Reading a minibinder's interface with a HIRAN domain protein

The starting design is an 86-residue helical minibinder that sits across a loop and neighbouring strands of its target, a HIRAN domain-containing protein from an unclassified Candidatus Arthromitus. All structures and binding outcomes here are computed predictions, not measurements.

Target, possibly one domain of the protein: MHDIYTAIIQTGFNKSKRILNLGEEVILLKEPENNYDSEAISCVVPSVGKIGYVINNFRTLPIGCFSAGRIYDMFKVGIFAETKFIVNNISILKLNLESRNILNDIYKSSFSNLF

Starting binder: MEFSYEEDEEIVEEILKELGLEGDPEYKIALSLVVIAVAGLEDYDEEDIEDALDNLPIEDLNEERKKKIVKLMMKKLEEYKKKKKQ

Backbone model:
């Protein structure tokens, strides 16, 4: 009940090159300019960049995970999450709800920086 | 063979009930990942299920519970596969 889990699909997944580790903290950032999904939430690893998107459809959403649309209103700009499980191109992330406001100042200053 | 979201949910929830783990989010997700990993295989067995579980860092999974999950998962996957073939 209190823990919120979501799932991402890595774009350009390559089995021979691991870019995400268990326990690693990632950043989930809203991507409102996304032409394919107005609820798009990208997953960013600081050392790599954008690695994929939060799942927003039932065809690939694991049971017990919240879709992008369900977590969209839980934060304003972005939120941190911890990597809990990795199966191929799918990773399960536990949201750090205490971090939901940390990135809001970046949003307020977005005129001077790209996000 | 892949199951629908509703079938996946039924399989996972029925196993959780048998284990006394209803409402446990970590096991719910882990079992769902096992279904996803295994149900896509043409011919799978209990070893495939066990391997999927071994790749998931479930904090309180002991050997006794793992063996129980493997058998329950095998049973449920076969039951639902049979239903889809009718």
């Amino acid at each position: 009940m209190h823990d919120i889990y979501t799932a991402i699909i890595q774009t350009g997944f390559n089995k021979s090159k691991r870019i995400l580790n268990l326990g690693e903290e990632v950043i989930l950032l809203k991507e409102p300019e996304n032409n394919y999904d107005s609820e798009a939430i990208s997953c960013v690893v600081p050392s790599v960049g954008k690695i994929g998107y939060v799942i927003n459809n039932f065809r690939t959403l694991p049971i017990g995970c919240f879709s992008a649309g369900r977590i969209y209103d839980m934060f304003k700009v972005g939120i941190f999450a911890e990597t809990k499980f990795i199966v191929n191109n799918i990773s399960i992330l536990k949201l750090n709800l205490e971090s939901r406001n940390i990135l809001n100042d970046i949003y307020k200053s977005s005129f001077s920086n790209l996000f | 063979m892949e199951f629908s979201y509703e079938e996946d949910e039924e399989i996972v929830e029925e196993i959780l009930k048998e284990l006394g783990l209803e409402g446990d989010p970590e096991y719910k997700i882990a079992l769902s990942l096992v279904v996803i990993a295994v149900a896509g295989l043409e011919d799978y067995d209990e070893e495939d299920i066990e391997d999927a579980l071994d790749n998931l860092p479930i904090e309180d999974l002991n050997e006794e519970r793992k063996k129980k999950i493997v058998k329950l998962m095998m049973k449920k996957l076969e039951e639902y596969k049979k239903k889809k073939k009718q």

The binder's first helix meets target loop residues Phe58 and Ile63. Its second helix runs past target Pro62 through Cys65 and over the strand residues Tyr5, Phe85, Val87 and Ile92, while a later binder loop reaches target Leu22 and Phe85. Mutations are always in the binder, and each design is compared with the baseline, the best design so far.

Binder Glu13 has no steady contact, Ile36 rests on target Pro62, and Leu56 on target Phe85. Would E13D + I36L + L56V be preferred over the baseline for engaging the target? No, the baseline is predicted to bind far better. The variant cannot be placed with confidence, so no contacts reveal which of these conservative changes is responsible.

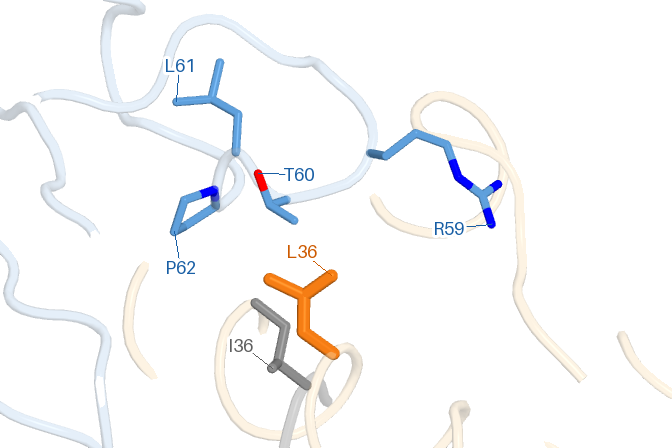
I36L beside target Arg59 through Pro62, with the old side chain gray, the new one orange and the target's residues blue. Dashes in these pictures mark polar contacts in a single prediction; some don't hold up in repeat predictions, and the text doesn't count them.

Binder Asp8 touches target Ile63; Ile29 meets target Tyr5, Gly64, Cys65, Phe85 and Ile92; and Leu33 covers target Pro62, Phe85, Val87 and Ile92. Does D8W + I29M + L33M bind more tightly than the baseline? No, less tightly, as modelled. Trp8 hydrogen-bonds to the target's Arg59 backbone and Met33 additionally reaches Ile90 and Ser91, but Met29 loses Phe85. Flexible methionines may fit less snugly, though no mutation is isolated.

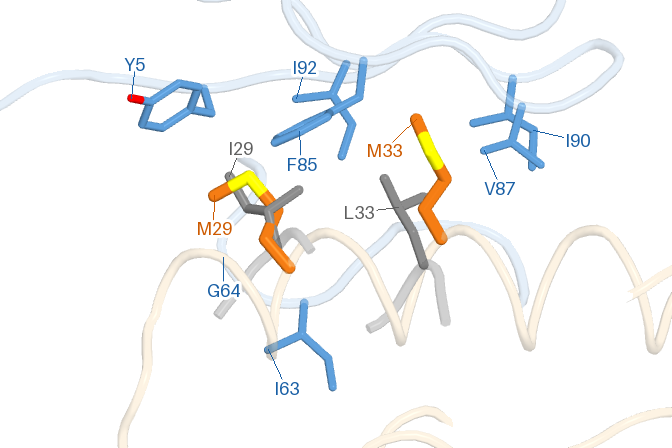
I29M + L33M among target Tyr5, Phe85, Val87, Ile90 and Ile92.

Say we engineer D8R alone, replacing the aspartate beside target Ile63. Gain, loss, or no real change in binding? A predicted gain, and D8R enters the baseline. Arg8 keeps the Ile63 contact and hydrogen-bonds to the backbone of target Phe58, Arg59 and Leu61, while binder Tyr5 now reaches Leu61. Arginine's guanidinium probably suits this loop because it can donate to several carbonyl oxygens, which aspartate cannot.

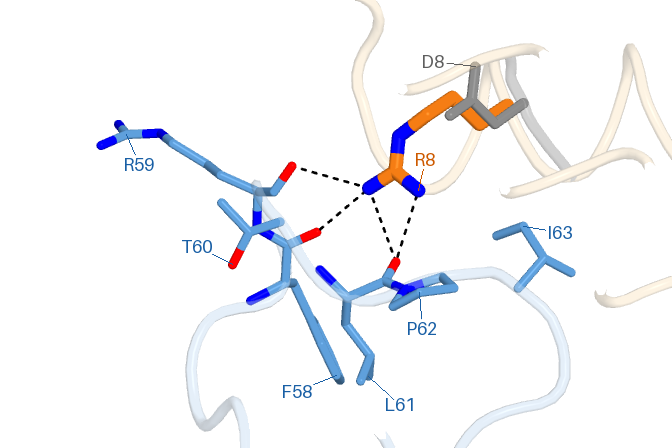
D8R and the target loop from Phe58 to Ile63.

Binder Ala30, in the second helix, grazes target Phe85. Would A30P be preferred over the baseline? No, its predicted binding is far worse. Pro30 does lie against Phe85, but binder Glu26 loses that ring and Ile29 loses target Cys65. Proline lacks the amide hydrogen a helix needs, so it probably distorts this one.

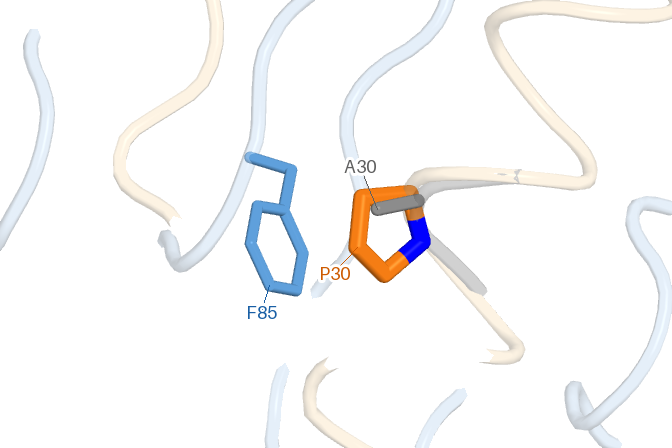
A30P next to target Phe85.

Binder Glu9 touches target Ile63, Ala30 lies at the edge of target Phe85, and Ile36 meets target Pro62. Does E9S + A30V + I36L bind more tightly? No, about as tightly in the prediction, so the baseline stays. Ser9 and Leu36 keep the same partners, and Val30 gains Phe85 as binder Ile29 loses it, possibly an even exchange.

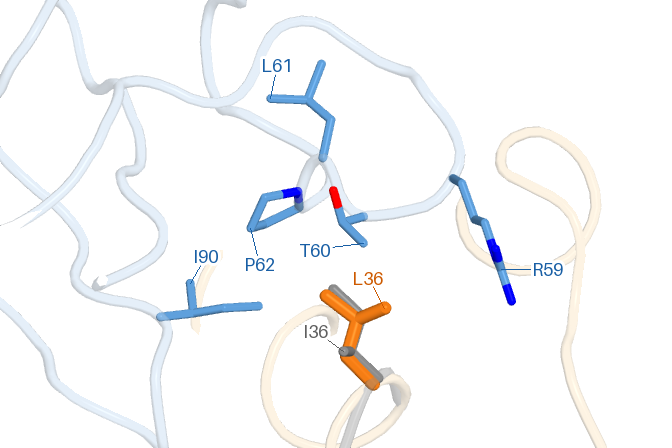
I36L with target Arg59 through Pro62 and Ile90.

Binder Pro25 brushes target Tyr5, Glu26 touches target Phe85, and Leu33 covers target Pro62, Phe85, Val87 and Ile92. What does P25F + E26F + L33V do to binding? It brings a large predicted loss. Both new rings reach target Tyr5, but Val33 falls short of Phe85, binder Leu56 also loses it, and Arg8 slips off target Ile63. Added bulk at the rim may not compensate for a smaller central residue, though the effects cannot be separated.

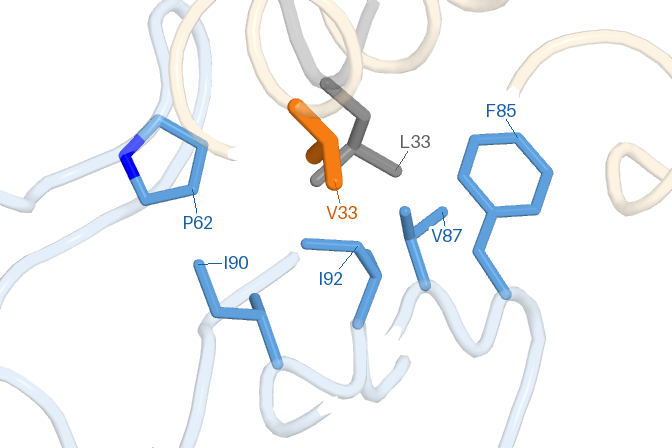
L33V facing target Pro62, Phe85, Val87, Ile90 and Ile92.

The binder's own Tyr5 lies against target Phe58, Leu61 and Ile63. Would Y5Q be preferred over the baseline? No, the baseline is expected to bind far better. No reliable arrangement emerges for the variant; a flexible, polar glutamine is probably a poor substitute for a broad ring on this hydrophobic patch.

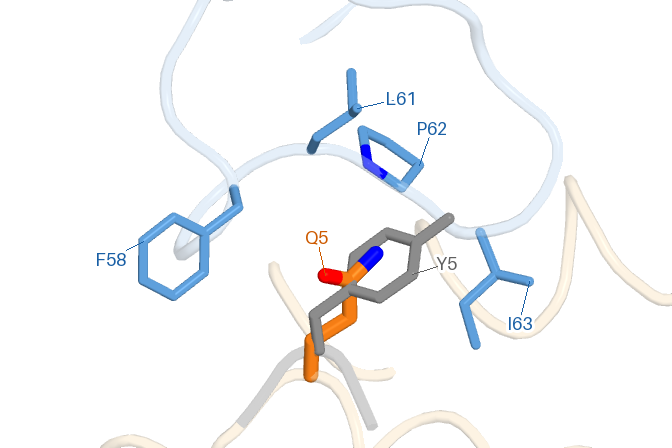
Y5Q near target Phe58, Leu61, Pro62 and Ile63.

Binder Arg8 bonds to the target backbone at Phe58, Arg59 and Leu61 and touches Ile63. Does R8K bind more tightly? No, far less tightly, as computed. Lys8 only skims target Arg59 and Ile63, the hydrogen bonds vanish, and binder Tyr5, Glu9 and Ser32 each lose contact with part of the loop. Since the charge is unchanged, arginine's reach and forked shape appear to matter.

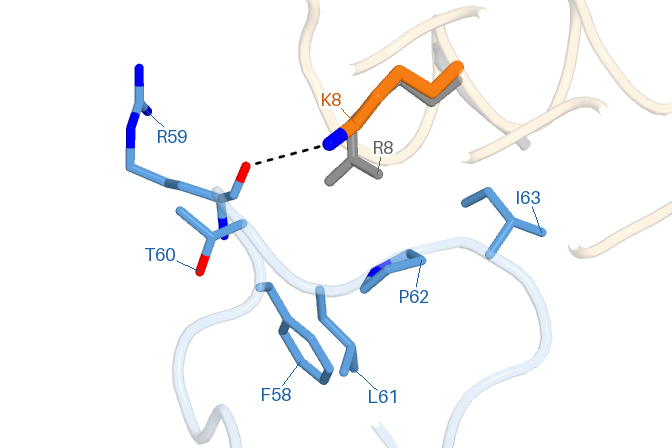
R8K alongside target Phe58 through Ile63.

Besides Arg8 on that loop, binder Ser32 touches target Pro62 and Ile63 and hydrogen-bonds to the Ile63 backbone, while Ala37 grazes target Val87. Say we introduce R8K + S32G + A37E: gain, loss, or no real change? A large predicted loss. Lys8 and Gly32 make only faint contact with Ile63, without hydrogen bonds, and Glu37 finds no steady partner. R8K is very costly alone, so the other mutations cannot be judged.

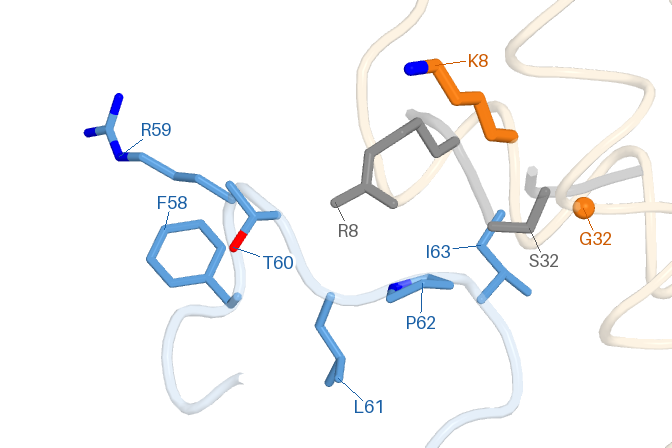
R8K + S32G around target Phe58 through Ile63.

Would Y5F, which removes the hydroxyl from the binder ring lying against target Phe58, Leu61 and Ile63, be preferred? No, the baseline is predicted to bind better. Phe5 keeps the same partners, so the contacts do not explain the hydroxyl's advantage.

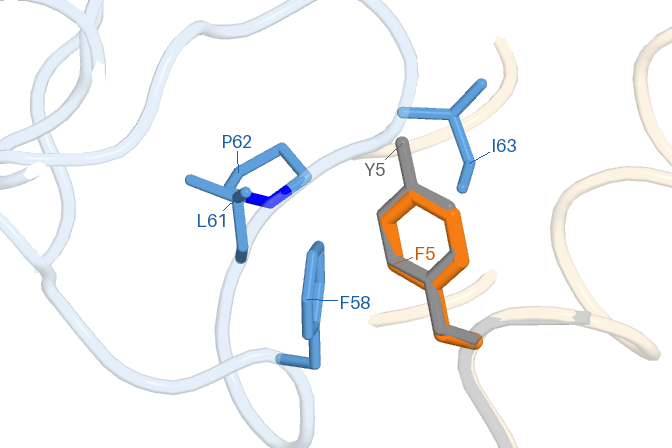
Y5F with target Phe58, Leu61, Pro62 and Ile63.

Binder Ser32 fits against target Pro62 and Ile63, Ala37 just reaches target Val87, and Leu56 touches target Phe85 and Val87. Does S32F + A37L + L56W bind more tightly? No, far less tightly by prediction, and its position on the target is uncertain. All the side chains grow, so crowding is plausible, and phenylalanine cannot supply serine's hydrogen bond.

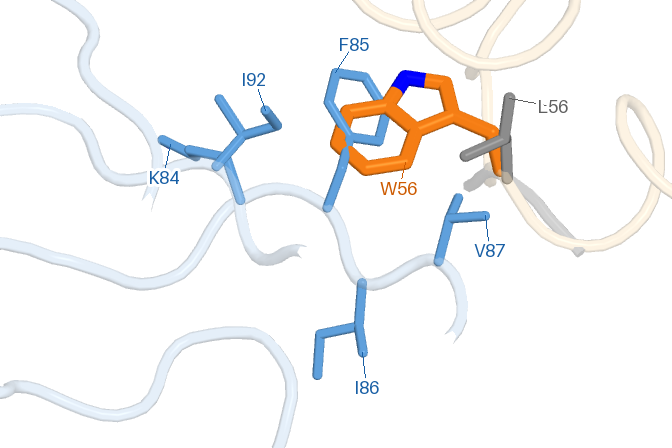
L56W, with the variant laid onto the earlier design's pose, near target Lys84, Phe85, Val87 and Ile92.

Binder Ala30 and Ile58 both graze target Phe85, and Ile36 rests on target Pro62. Say we make A30G + I36L + I58L: how does binding respond? With a predicted gain, and all three join the baseline. Gly30 and Leu36 contact the target much as before, while Leu58 settles against Phe85. Binder Glu26 gains a salt bridge to target Lys84 and both touches and hydrogen-bonds to target Tyr5. A better fit around Phe85 may allow this, but no single mutation can take the credit.

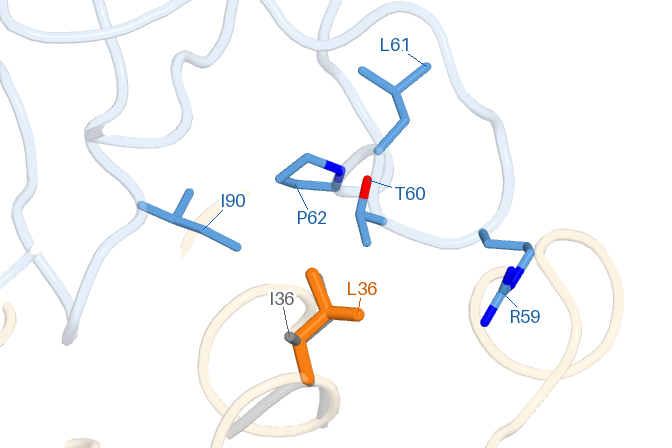
I36L near target Arg59 through Pro62 and Ile90.

Binder Leu58 now lies against target Phe85. Would L58V be preferred over this baseline? No, the baseline binds better in the model. Val58 still touches Phe85, but binder Glu26 loses target Tyr5 and Lys84. Those contacts were also absent with Ile58, suggesting that leucine supports them better than side chains branched next to the backbone.

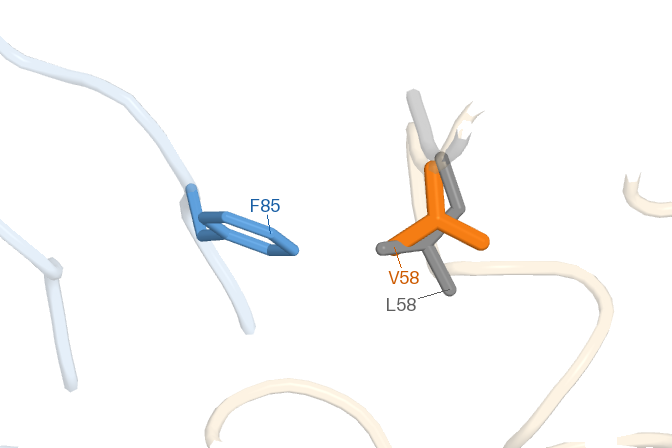
L58V beside target Phe85.

Binder Tyr5 meets target Phe58, Leu61 and Ile63; Glu9 meets target Ile63; and Glu26 engages target Tyr5, Lys84 and Phe85. Does Y5F + E9R + E26D bind more tightly? No, it is predicted to bind far less tightly. Phe5 and Arg9 retain their partners, but Asp26 keeps only Phe85. Aspartate is probably too short for the polar contacts, adding to the cost already seen for Y5F.

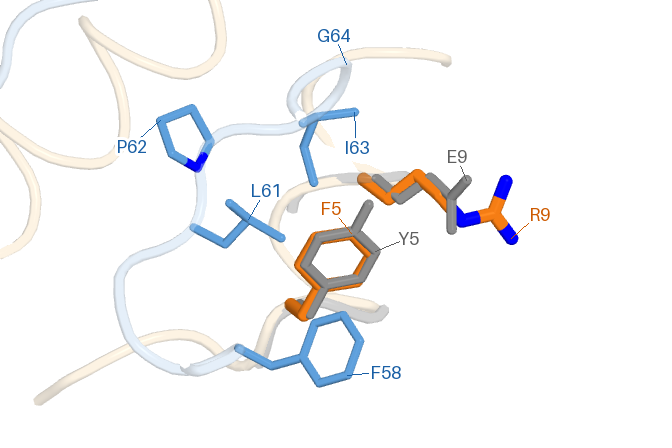
Y5F + E9R against target Phe58 and Leu61 through Gly64.

Say we engineer Y5L, putting an aliphatic side chain where the binder's ring meets target Phe58, Leu61 and Ile63. Gain, loss, or neither? A large computed loss. Leu5 keeps Phe58 and Ile63 but misses Leu61, and binder Glu26 sits less closely against target Tyr5. Together with glutamine and phenylalanine, this suggests the patch needs an aromatic ring's breadth as well as hydrophobicity.

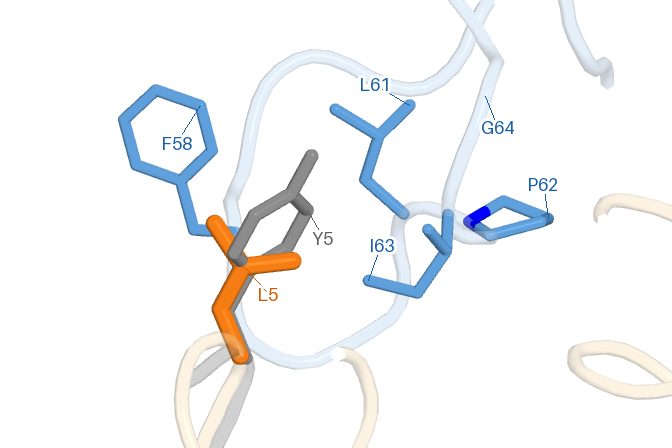
Y5L facing target Phe58 and Leu61 through Gly64.

Binder Lys28 lies along target Ile63 and Gly64; Leu33 covers target Pro62, Phe85, Val87, Ile90 and Ile92; and Pro57 touches target Leu22 and Phe85. Would K28N + L33Y + P57V be preferred? No, predicted binding is far worse, with no dependable placement of the binder. Tyrosine may overfill leucine's space, but shortening Lys28 or losing proline's rigidity could also be responsible.

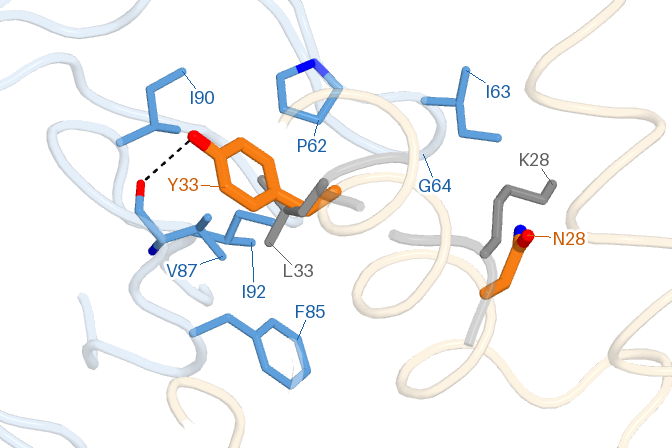
K28N + L33Y with target Pro62 through Gly64, Phe85, Val87, Ile90 and Ile92.

Binder Ala52, in the third helix, has no lasting contact with the target. Does A52T bind more tightly? Yes, more tightly as modelled, and it becomes the baseline. Thr52 reaches target Val87, probably extending the hydrophobic contact with its methyl group while remaining small enough to fit.

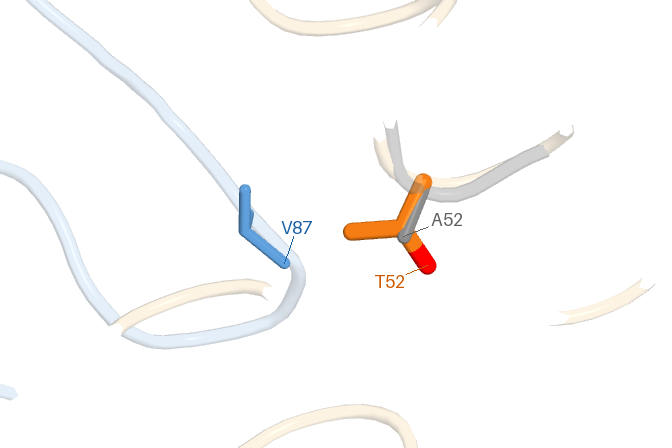
A52T next to target Val87.

Say we introduce R8M, replacing the arginine that touches target Ile63 and bonds to the backbone of Phe58, Arg59 and Leu61. Gain, loss, or no real change? A large predicted loss. Met8 keeps Ile63 but makes none of those hydrogen bonds, and a salt bridge between binder Glu2 and target Arg59 disappears. Length without the guanidinium seems insufficient, just as charge without it did.

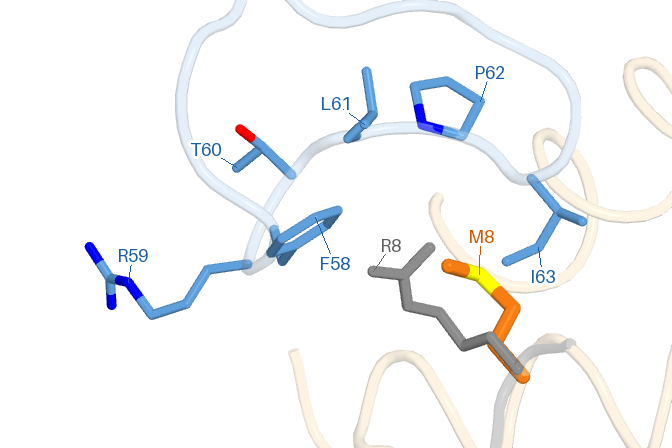
R8M beside the target loop from Phe58 to Ile63.

Binder Leu33 sits among target Pro62, Phe85, Val87, Ile90 and Ile92. Would L33Q be preferred over the baseline? No, the baseline is expected to bind far better. Gln33 loses Phe85 and Ile90. Although similar in size, it likely pays for burying a polar amide among hydrophobic side chains.

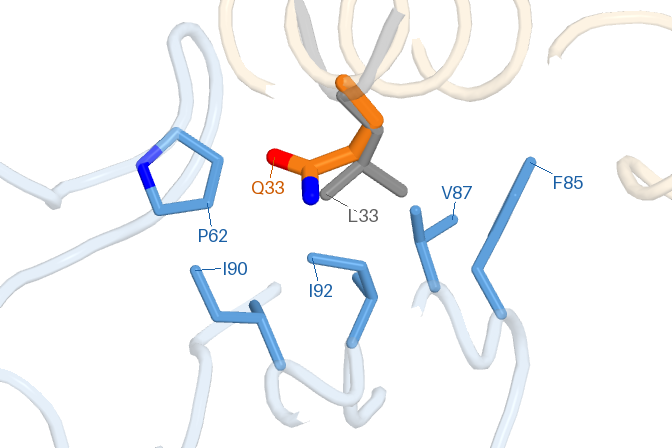
L33Q among target Pro62, Phe85, Val87, Ile90 and Ile92.

The best design overall carries D8R + A30G + I36L + A52T + I58L. It is predicted to bind far better than the start, with a confidently modelled interface.

Final binder: MEFSYEEREEIVEEILKELGLEGDPEYKIGLSLVVLAVAGLEDYDEEDIEDTLDNLPLEDLNEERKKKIVKLMMKKLEEYKKKKKQ

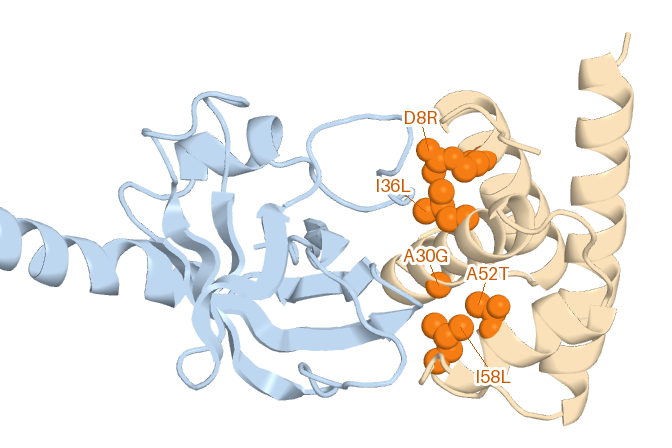
The whole final complex, with the target pale blue, the binder pale orange and side chains that differ from the start as orange spheres.

On the target loop from Phe58 to Ile63, the predictions favor arginine at binder position 8 to bond with the backbone, and tyrosine at position 5 to cover the hydrophobic side chains. Binder Ser32 adds a hydrogen bond to the Ile63 backbone, though it is never varied alone.

On the target's strands, they favor leucine at binder position 33 amid Phe85, Val87, Ile90 and Ile92, flanked by the nonpolar Ile29, Leu56 and Pro57. At the edges, they favor binder Leu58 against target Phe85, Thr52 against target Val87, and apparently a glutamate at position 26 long enough to reach target Tyr5 and Lys84. Binder Gly30 and Leu36 are accommodated, with no separate benefit established.

The predictions argue against lysine or methionine at binder position 8, a non-aromatic residue at 5, a polar one at 33, valine at 58 and proline at 30 within the helix. They also discourage enlarging several interface side chains at once.